# Minibinder mutations against a Companilactobacillus cytoplasmic protein

The target is a cytoplasmic protein from Companilactobacillus, or possibly one domain of it. Its site combines a helix with an exposed strand edge and has hydrophobic side chains between them.

Target sequence: MDNSQKITNEIIQVSGMGQDKQEAVADGLSKISKIVRKKNEITVQITPLSIEIDKAECKEYTERFLFIFLPRKRSIYNVSMSIKIEIKYMDLSEIDFTEKQIKDPNGVRLPGLNSLRSSKGS

Starting 68-residue binder: SEELARTIYEVFKAAIDQMRREDPSFDRAPSLVERNGRLVIEFSSPGPIPENTDRLFDLARPGLLALN

This is the structural model for those sequences.
């Protein structure tokens, strides 16, 4: 029985935000694993192949503190990226499991020892 | 956007350097390439893909802030 690992390449578009450029990029990249896991049954490995920046924005705003007259400028960075990845995953529907039954270690015997009595997949 | 592309490159390079300290056989390499007038970060490896490659994404988030 061959263990089926499948490989596919996908382009995933993610966006992230943060108070500096590095944080925005890290936020966007952190979403890749979640997106892949929703699409695949068991993800074995995700490998980046390329990263391309689609859009980058910086928005400024003013923040004030209690008791302080000097306003502070703050920045919010938004970045959108297209990331090409290689995904290795396992397709569980192609794996043929063999069922076995074991004895209860507390001395109570279970009916139906090891065998395919309950049949595979039916 | 060129500055941001170089920032991403540096982050992944630092993460790869950290992974090499843990596993000296790790040899992924990022590069900056120009495509259609835009910079793209590409990854290559001369050998099989290392088993911990997806850790790069986990390292990228804190590694962007921890370069020394």
């Amino acid at each position: 029985m061959d263990n089926s690992q499948k490989i596919t390449n996908e382009i995933i578009q993610v966006s992230g935000m943060g108070q500096d450029k590095q944080e925005a990029v890290a936020d966007g990249l952190s979403k890749i694993s979640k997106i892949v896991r929703k699409k695949n049954e068991i993800t074995v490995q995700i490998t980046p192949l390329s990263i391309e920046i689609d859009k980058a924005e910086c928005k400024e705003y003013t923040e004030r503190f209690l008791f302080i007259f000097l306003p502070r400028k703050r920045s919010i960075y938004n970045v959108s990226m297209s990331i090409k990845i290689e995904i290795k995953y396992m397709d569980l529907s192609e794996i043929d499991f063999t069922e076995k039954q074991i004895k209860d270690p507390n001395g109570v015997r279970l009916p139906g020892l090891n065998s395919l009595r309950s049949s595979k997949g039916s | 956007s060129e500055e941001l592309a170089r920032t991403i490159y540096e982050v992944f390079k630092a993460a790869i350097d950290q992974m090499r300290r843990e596993d000296p056989s790790f040899d992924r390499a990022p590069s900056l390439v120009e495509r259609n007038g835009r910079l793209v970060i590409e990854f290559s490896s001369p050998g099989p893909i290392p088993e911990n490659t997806d850790r790069l994404f986990d390292l990228a988030r804190p590694g962007l802030l921890a370069l020394n």

All structures and outcomes here come from computation, not experiment.

Initially, binder I41 and F43 form backbone hydrogen bonds with target I51 and L49. The binder's first helix covers target V25, L29 and I53, while its second reaches target A26, I32 and P48. Mutations use binder numbering, and each mutant is built from and compared with the best design so far.

## K13R

K13R is predicted to boost binding and is kept. Neither lysine nor arginine at this first-helix position makes lasting contact with the target, so the contacts leave the gain unexplained.

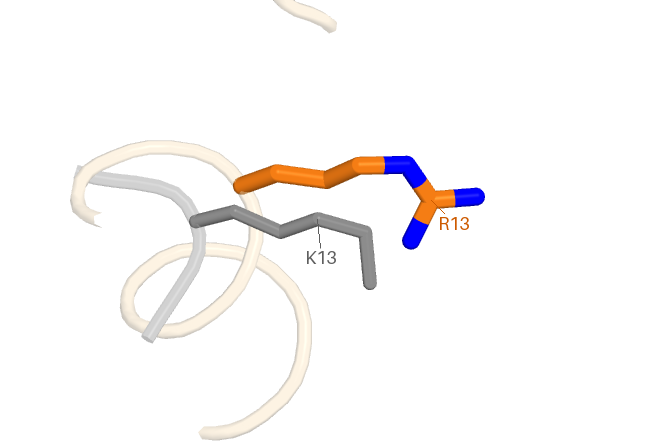
K13R has no target residue near enough to draw; close-ups show old side chains in gray, new ones in orange and target residues in blue. Throughout, dashed lines are the polar contacts of just the one model drawn; only those that persist from model to model count as bonds in the text.

## R61A

With R61A, predicted binding rises again, and the mutation is carried forward. Both side chains rest against target A26 from the binder's second helix. Alanine may suit this close approach because it preserves the contact with little bulk and favors helix formation.

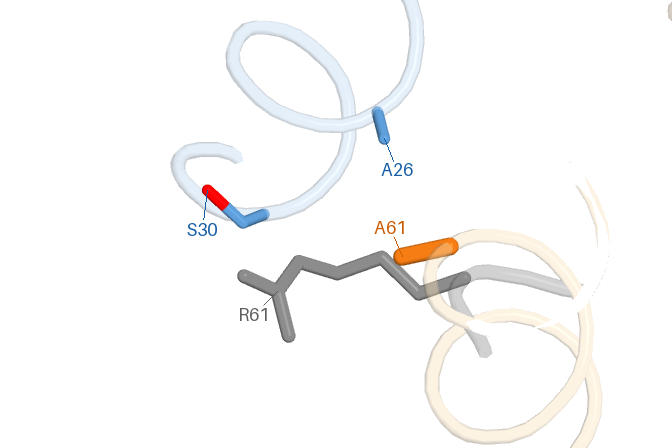
R61A is shown with target A26 and S30.

## R28F

R28F is also predicted to boost binding and joins the best design so far. In this binder loop, arginine donates a hydrogen bond to the backbone of target P48, whereas phenylalanine lies against target T47. Nonpolar cover of the threonine may be worth more than the lost bond.

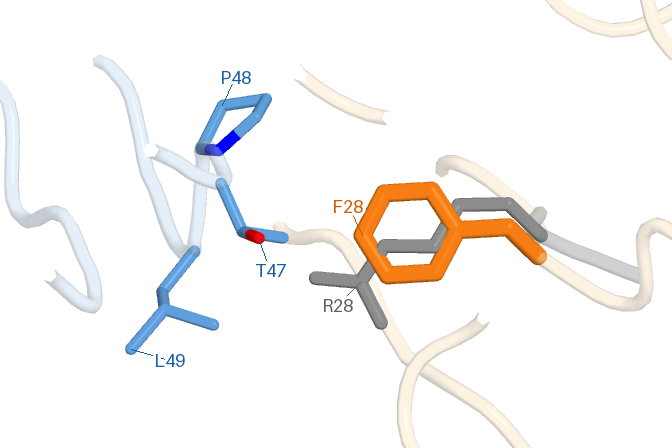
R28F appears with target T47, P48 and L49.

## I8W+L65K

I8W+L65K is predicted to diminish binding and is dropped. In the first helix, tryptophan keeps isoleucine's contact with target V25 but trades target I53 for Q22, A26 and L29. In the second, lysine loses leucine's contacts with target E23 and A26, and binder L64 leaves target V25. The large ring may crowd the helices, but either mutation could be responsible.

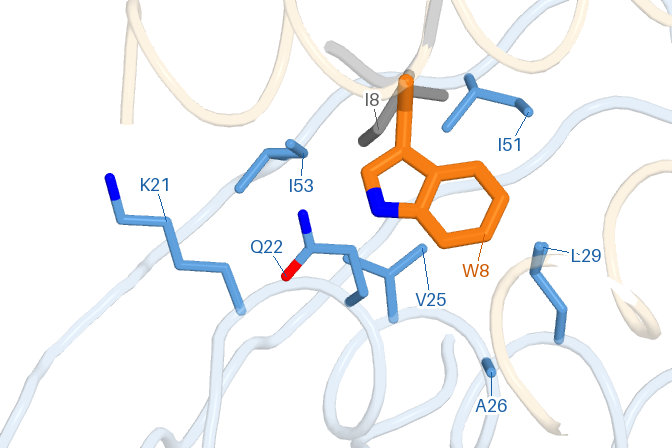
I8W is shown among target residues including Q22, V25, A26, L29 and I53.

## F12I+E51R

Predicted binding falls with F12I+E51R, which is not retained. The first-helix phenylalanine covers target L29 and I51, while the smaller isoleucine only grazes I51. Binder loop position 51 stays peripheral, near target Q45.

Binder F57 and D58 gain contacts, including with target S33, but binder I41 loses its packing against target I51, and binder T53 its hydrogen bonds to target Q45 and T47. An underfilled hydrophobic patch is plausible, although neither mutation is isolated.

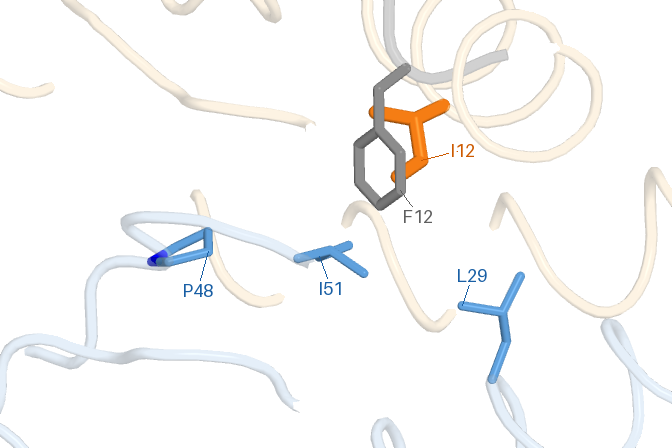
F12I is drawn with target L29, P48 and I51.

## E3L

E3L leaves predicted binding essentially unchanged and is not adopted. This first-helix glutamate forms a salt bridge with target K21 in the starting design but by now only brushes it. Leucine makes no lasting contact, so little seems to be lost.

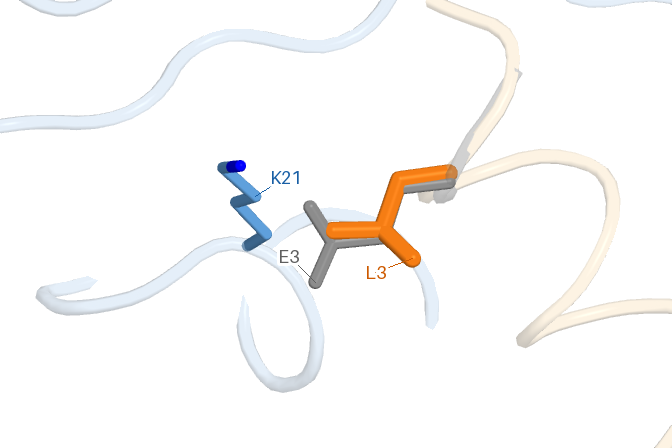
E3L is shown with target K21.

## I49Q+A61N

I49Q+A61N is predicted to diminish binding, so both mutations are discarded. Glutamine in the binder loop gives up isoleucine's packing against target T47 for a faint contact with target E86. Asparagine in the second helix only skims target A26, and binder L64 loses target Q22. Both polar amides may fit these nonpolar contacts poorly, but their effects cannot be separated.

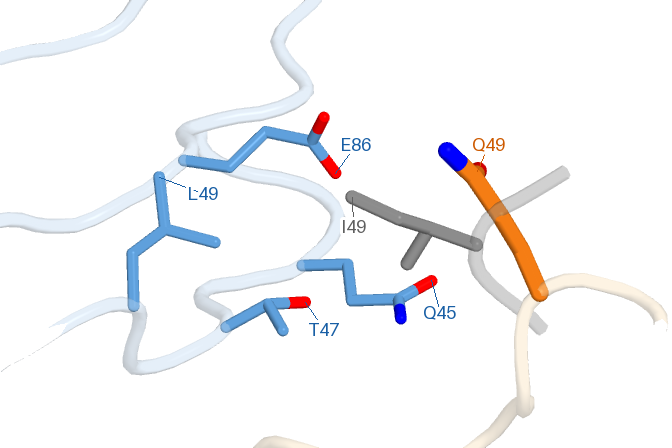
I49Q appears with target Q45, T47, L49 and E86.

## P62E+L65R

P62E+L65R is predicted to boost binding and becomes the best design so far. Both positions lie in the second helix, where neither proline nor glutamate at 62 engages the target. Arginine at 65 keeps leucine's contacts with target E23 and A26 and adds a salt bridge to E23. Binder L67 also gains contact with target Q22.

The charge pair may help, as may removing a helical proline. Positive charge alone need not create this bridge, since lysine makes none in I8W+L65K.

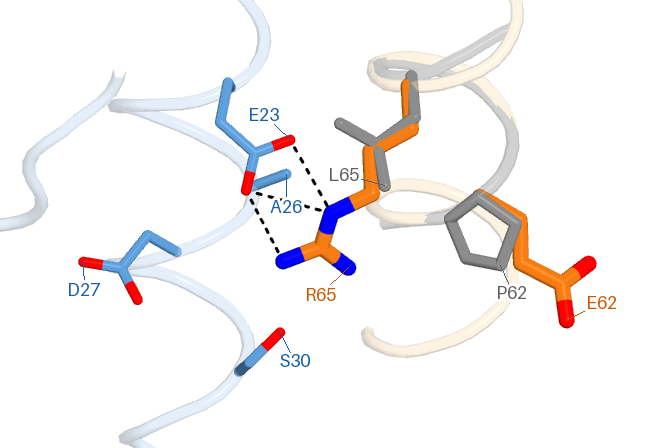
P62E+L65R is shown with target E23, A26, D27 and S30.

## L39R

L39R has no appreciable effect on predicted binding and is set aside. From the binder's second strand, leucine and arginine alike make only marginal contact with target E52, and no salt bridge forms.

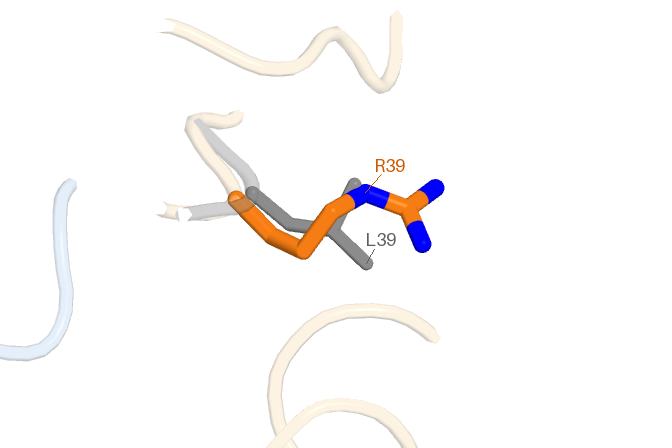
L39R is shown with no target residue close enough to draw.

## P50E

P50E is predicted to diminish binding and is rejected. The backbone of this loop proline hydrogen-bonds to target Q45, which glutamate scarcely reaches. Binder E51 takes up a backbone bond to Q45, and binder F57 trades target I46 for I83. However, binder I49 loses target T47 and binder T53 loses its bond to Q45. Proline's rigidity may hold these neighbors in place.

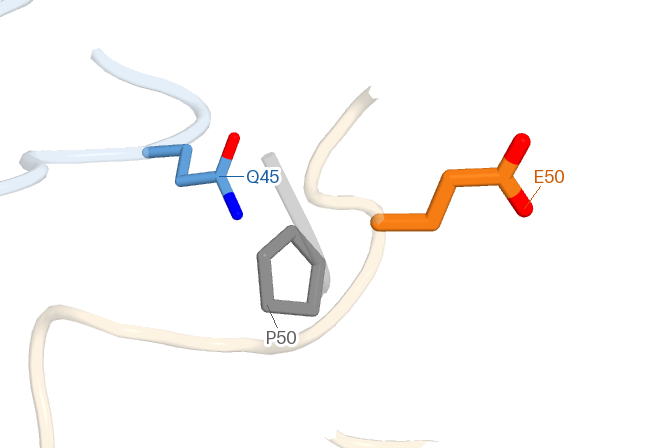
P50E is drawn with target Q45.

## L4F+L39F

For L4F+L39F, the prediction is weaker binding, and neither mutation is kept. Leucine at 4, in the first helix, contacts target K21, V25, I53 and V79, but phenylalanine retains only K21 and V25. Phenylalanine at strand position 39 merely grazes target I51, E52 and I53, while binder F57 loses target T47. A poor ring fit at 4 is a reasonable suspect, though untested alone.

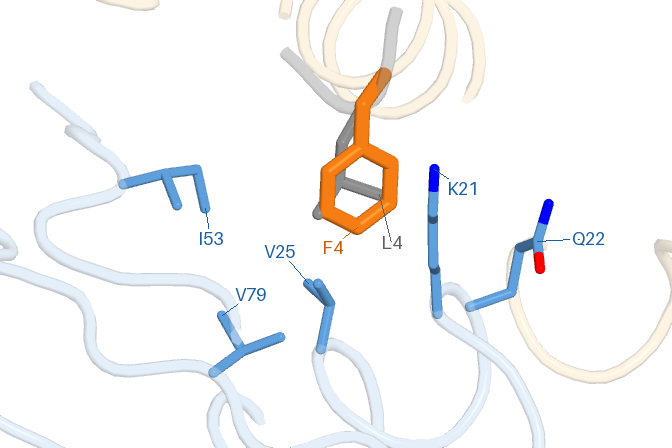
L4F is shown with target K21, Q22, V25, I53 and V79.

## E51T

Predicted binding holds steady with E51T, which is not carried forward. Both loop side chains make only glancing contact with target Q45, suggesting that the glutamate contributes little.

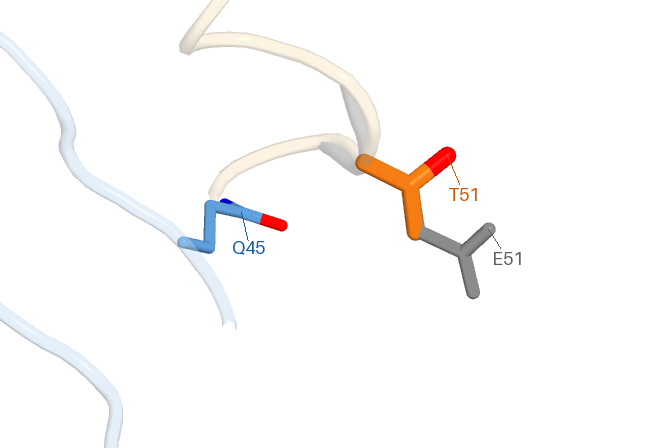
E51T appears with target Q45.

## E42R

E42R makes little difference to predicted binding and is left out. Despite lying between the binder's two strand-pairing residues, either side chain only skirts target L49 and S50. The charge reversal is probably tolerated because the pairing runs through the backbone.

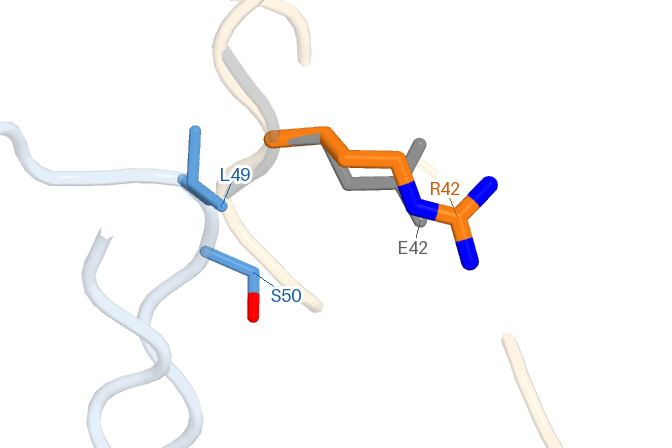
E42R is shown with target L49 and S50.

## P50I

P50I is predicted to diminish binding sharply and is discarded. The loop's backbone bond to target Q45 gives way to a faint contact. Binder T53 loses its bond to Q45 and its packing against target T47, and binder D54 loses contact with Q45. Since both a charged and a hydrophobic replacement fare worse, proline's backbone geometry probably matters more than polarity.

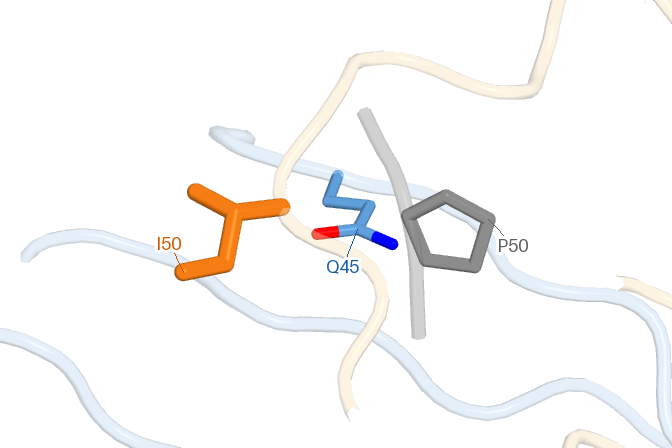
P50I is shown with target Q45, with the old binder overlaid on the new pose.

## L39M+L67M

L39M+L67M is about neutral for predicted binding and is not adopted. Methionine mirrors leucine at both positions, remaining marginal to target E52 from the strand and resting against target Q22 from the second helix.

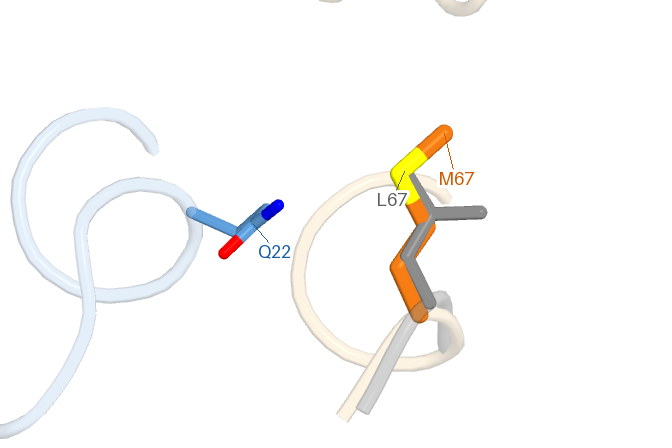
L67M is drawn with target Q22.

## R38G

R38G leaves predicted binding much the same, and the arginine stays. Glycine removes the salt bridge from the binder's second strand to target E52 and adds no lasting contact. This charge pair appears dispensable, perhaps because water competes for it.

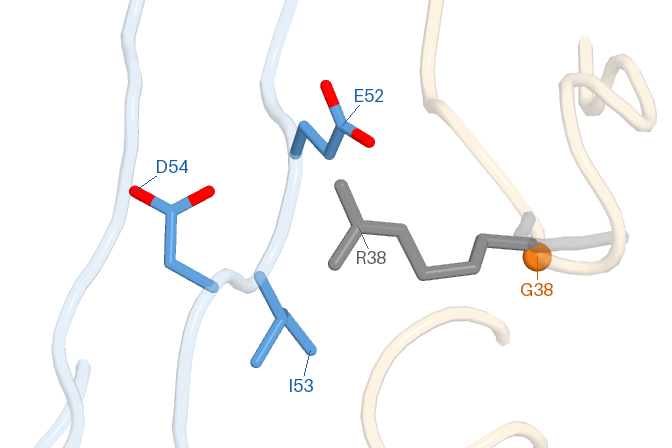
R38G is shown with target E52, I53 and D54.

## The final design and what the target wants

The best design overall carries K13R+R28F+R61A+P62E+L65R. It is predicted to bind far better than the start, with a confidently modelled interface.

Final sequence: SEELARTIYEVFRAAIDQMRREDPSFDFAPSLVERNGRLVIEFSSPGPIPENTDRLFDLAAEGLRALN

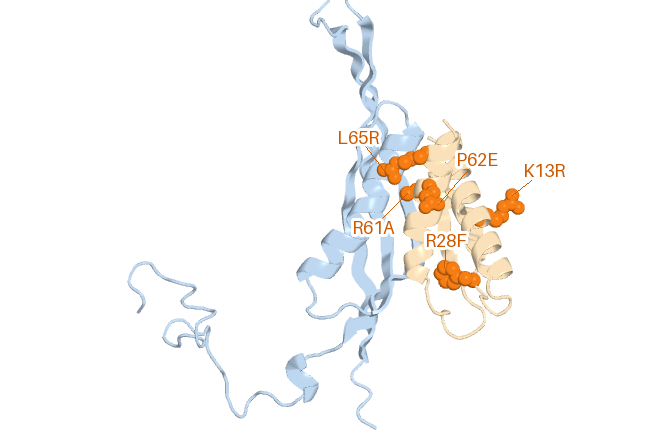
The final complex shows the target in pale blue, the binder in pale orange and side chains that differ from the start as orange spheres.

The predictions favor strand pairing from binder I41 and F43 to target I51 and L49, beside closely fitted hydrophobic side chains. Binder L4 and I8 cover target V25 and I53, binder F12 covers target L29 and I51, and binder F57 covers target I32, I46 and P48.

Around target Q45 to T47, they favor an aromatic ring at binder 28, a nonpolar residue at 49 and proline at 50. Binder T53 and D54 add hydrogen bonds there, and D54 also forms a salt bridge with target R37. Against the target helix, they favor alanine at binder 61 and, together with E62, an arginine at 65 that reaches target E23.

Replacing binder P50 is the clearest thing to avoid. Bulky rings at binder 4 or 8, a smaller residue at 12 and polar amides at 49 or 61 also look unfavorable, though only in double mutants. Single mutations at binder 3, 38, 39, 42 and 51 leave predicted binding about the same.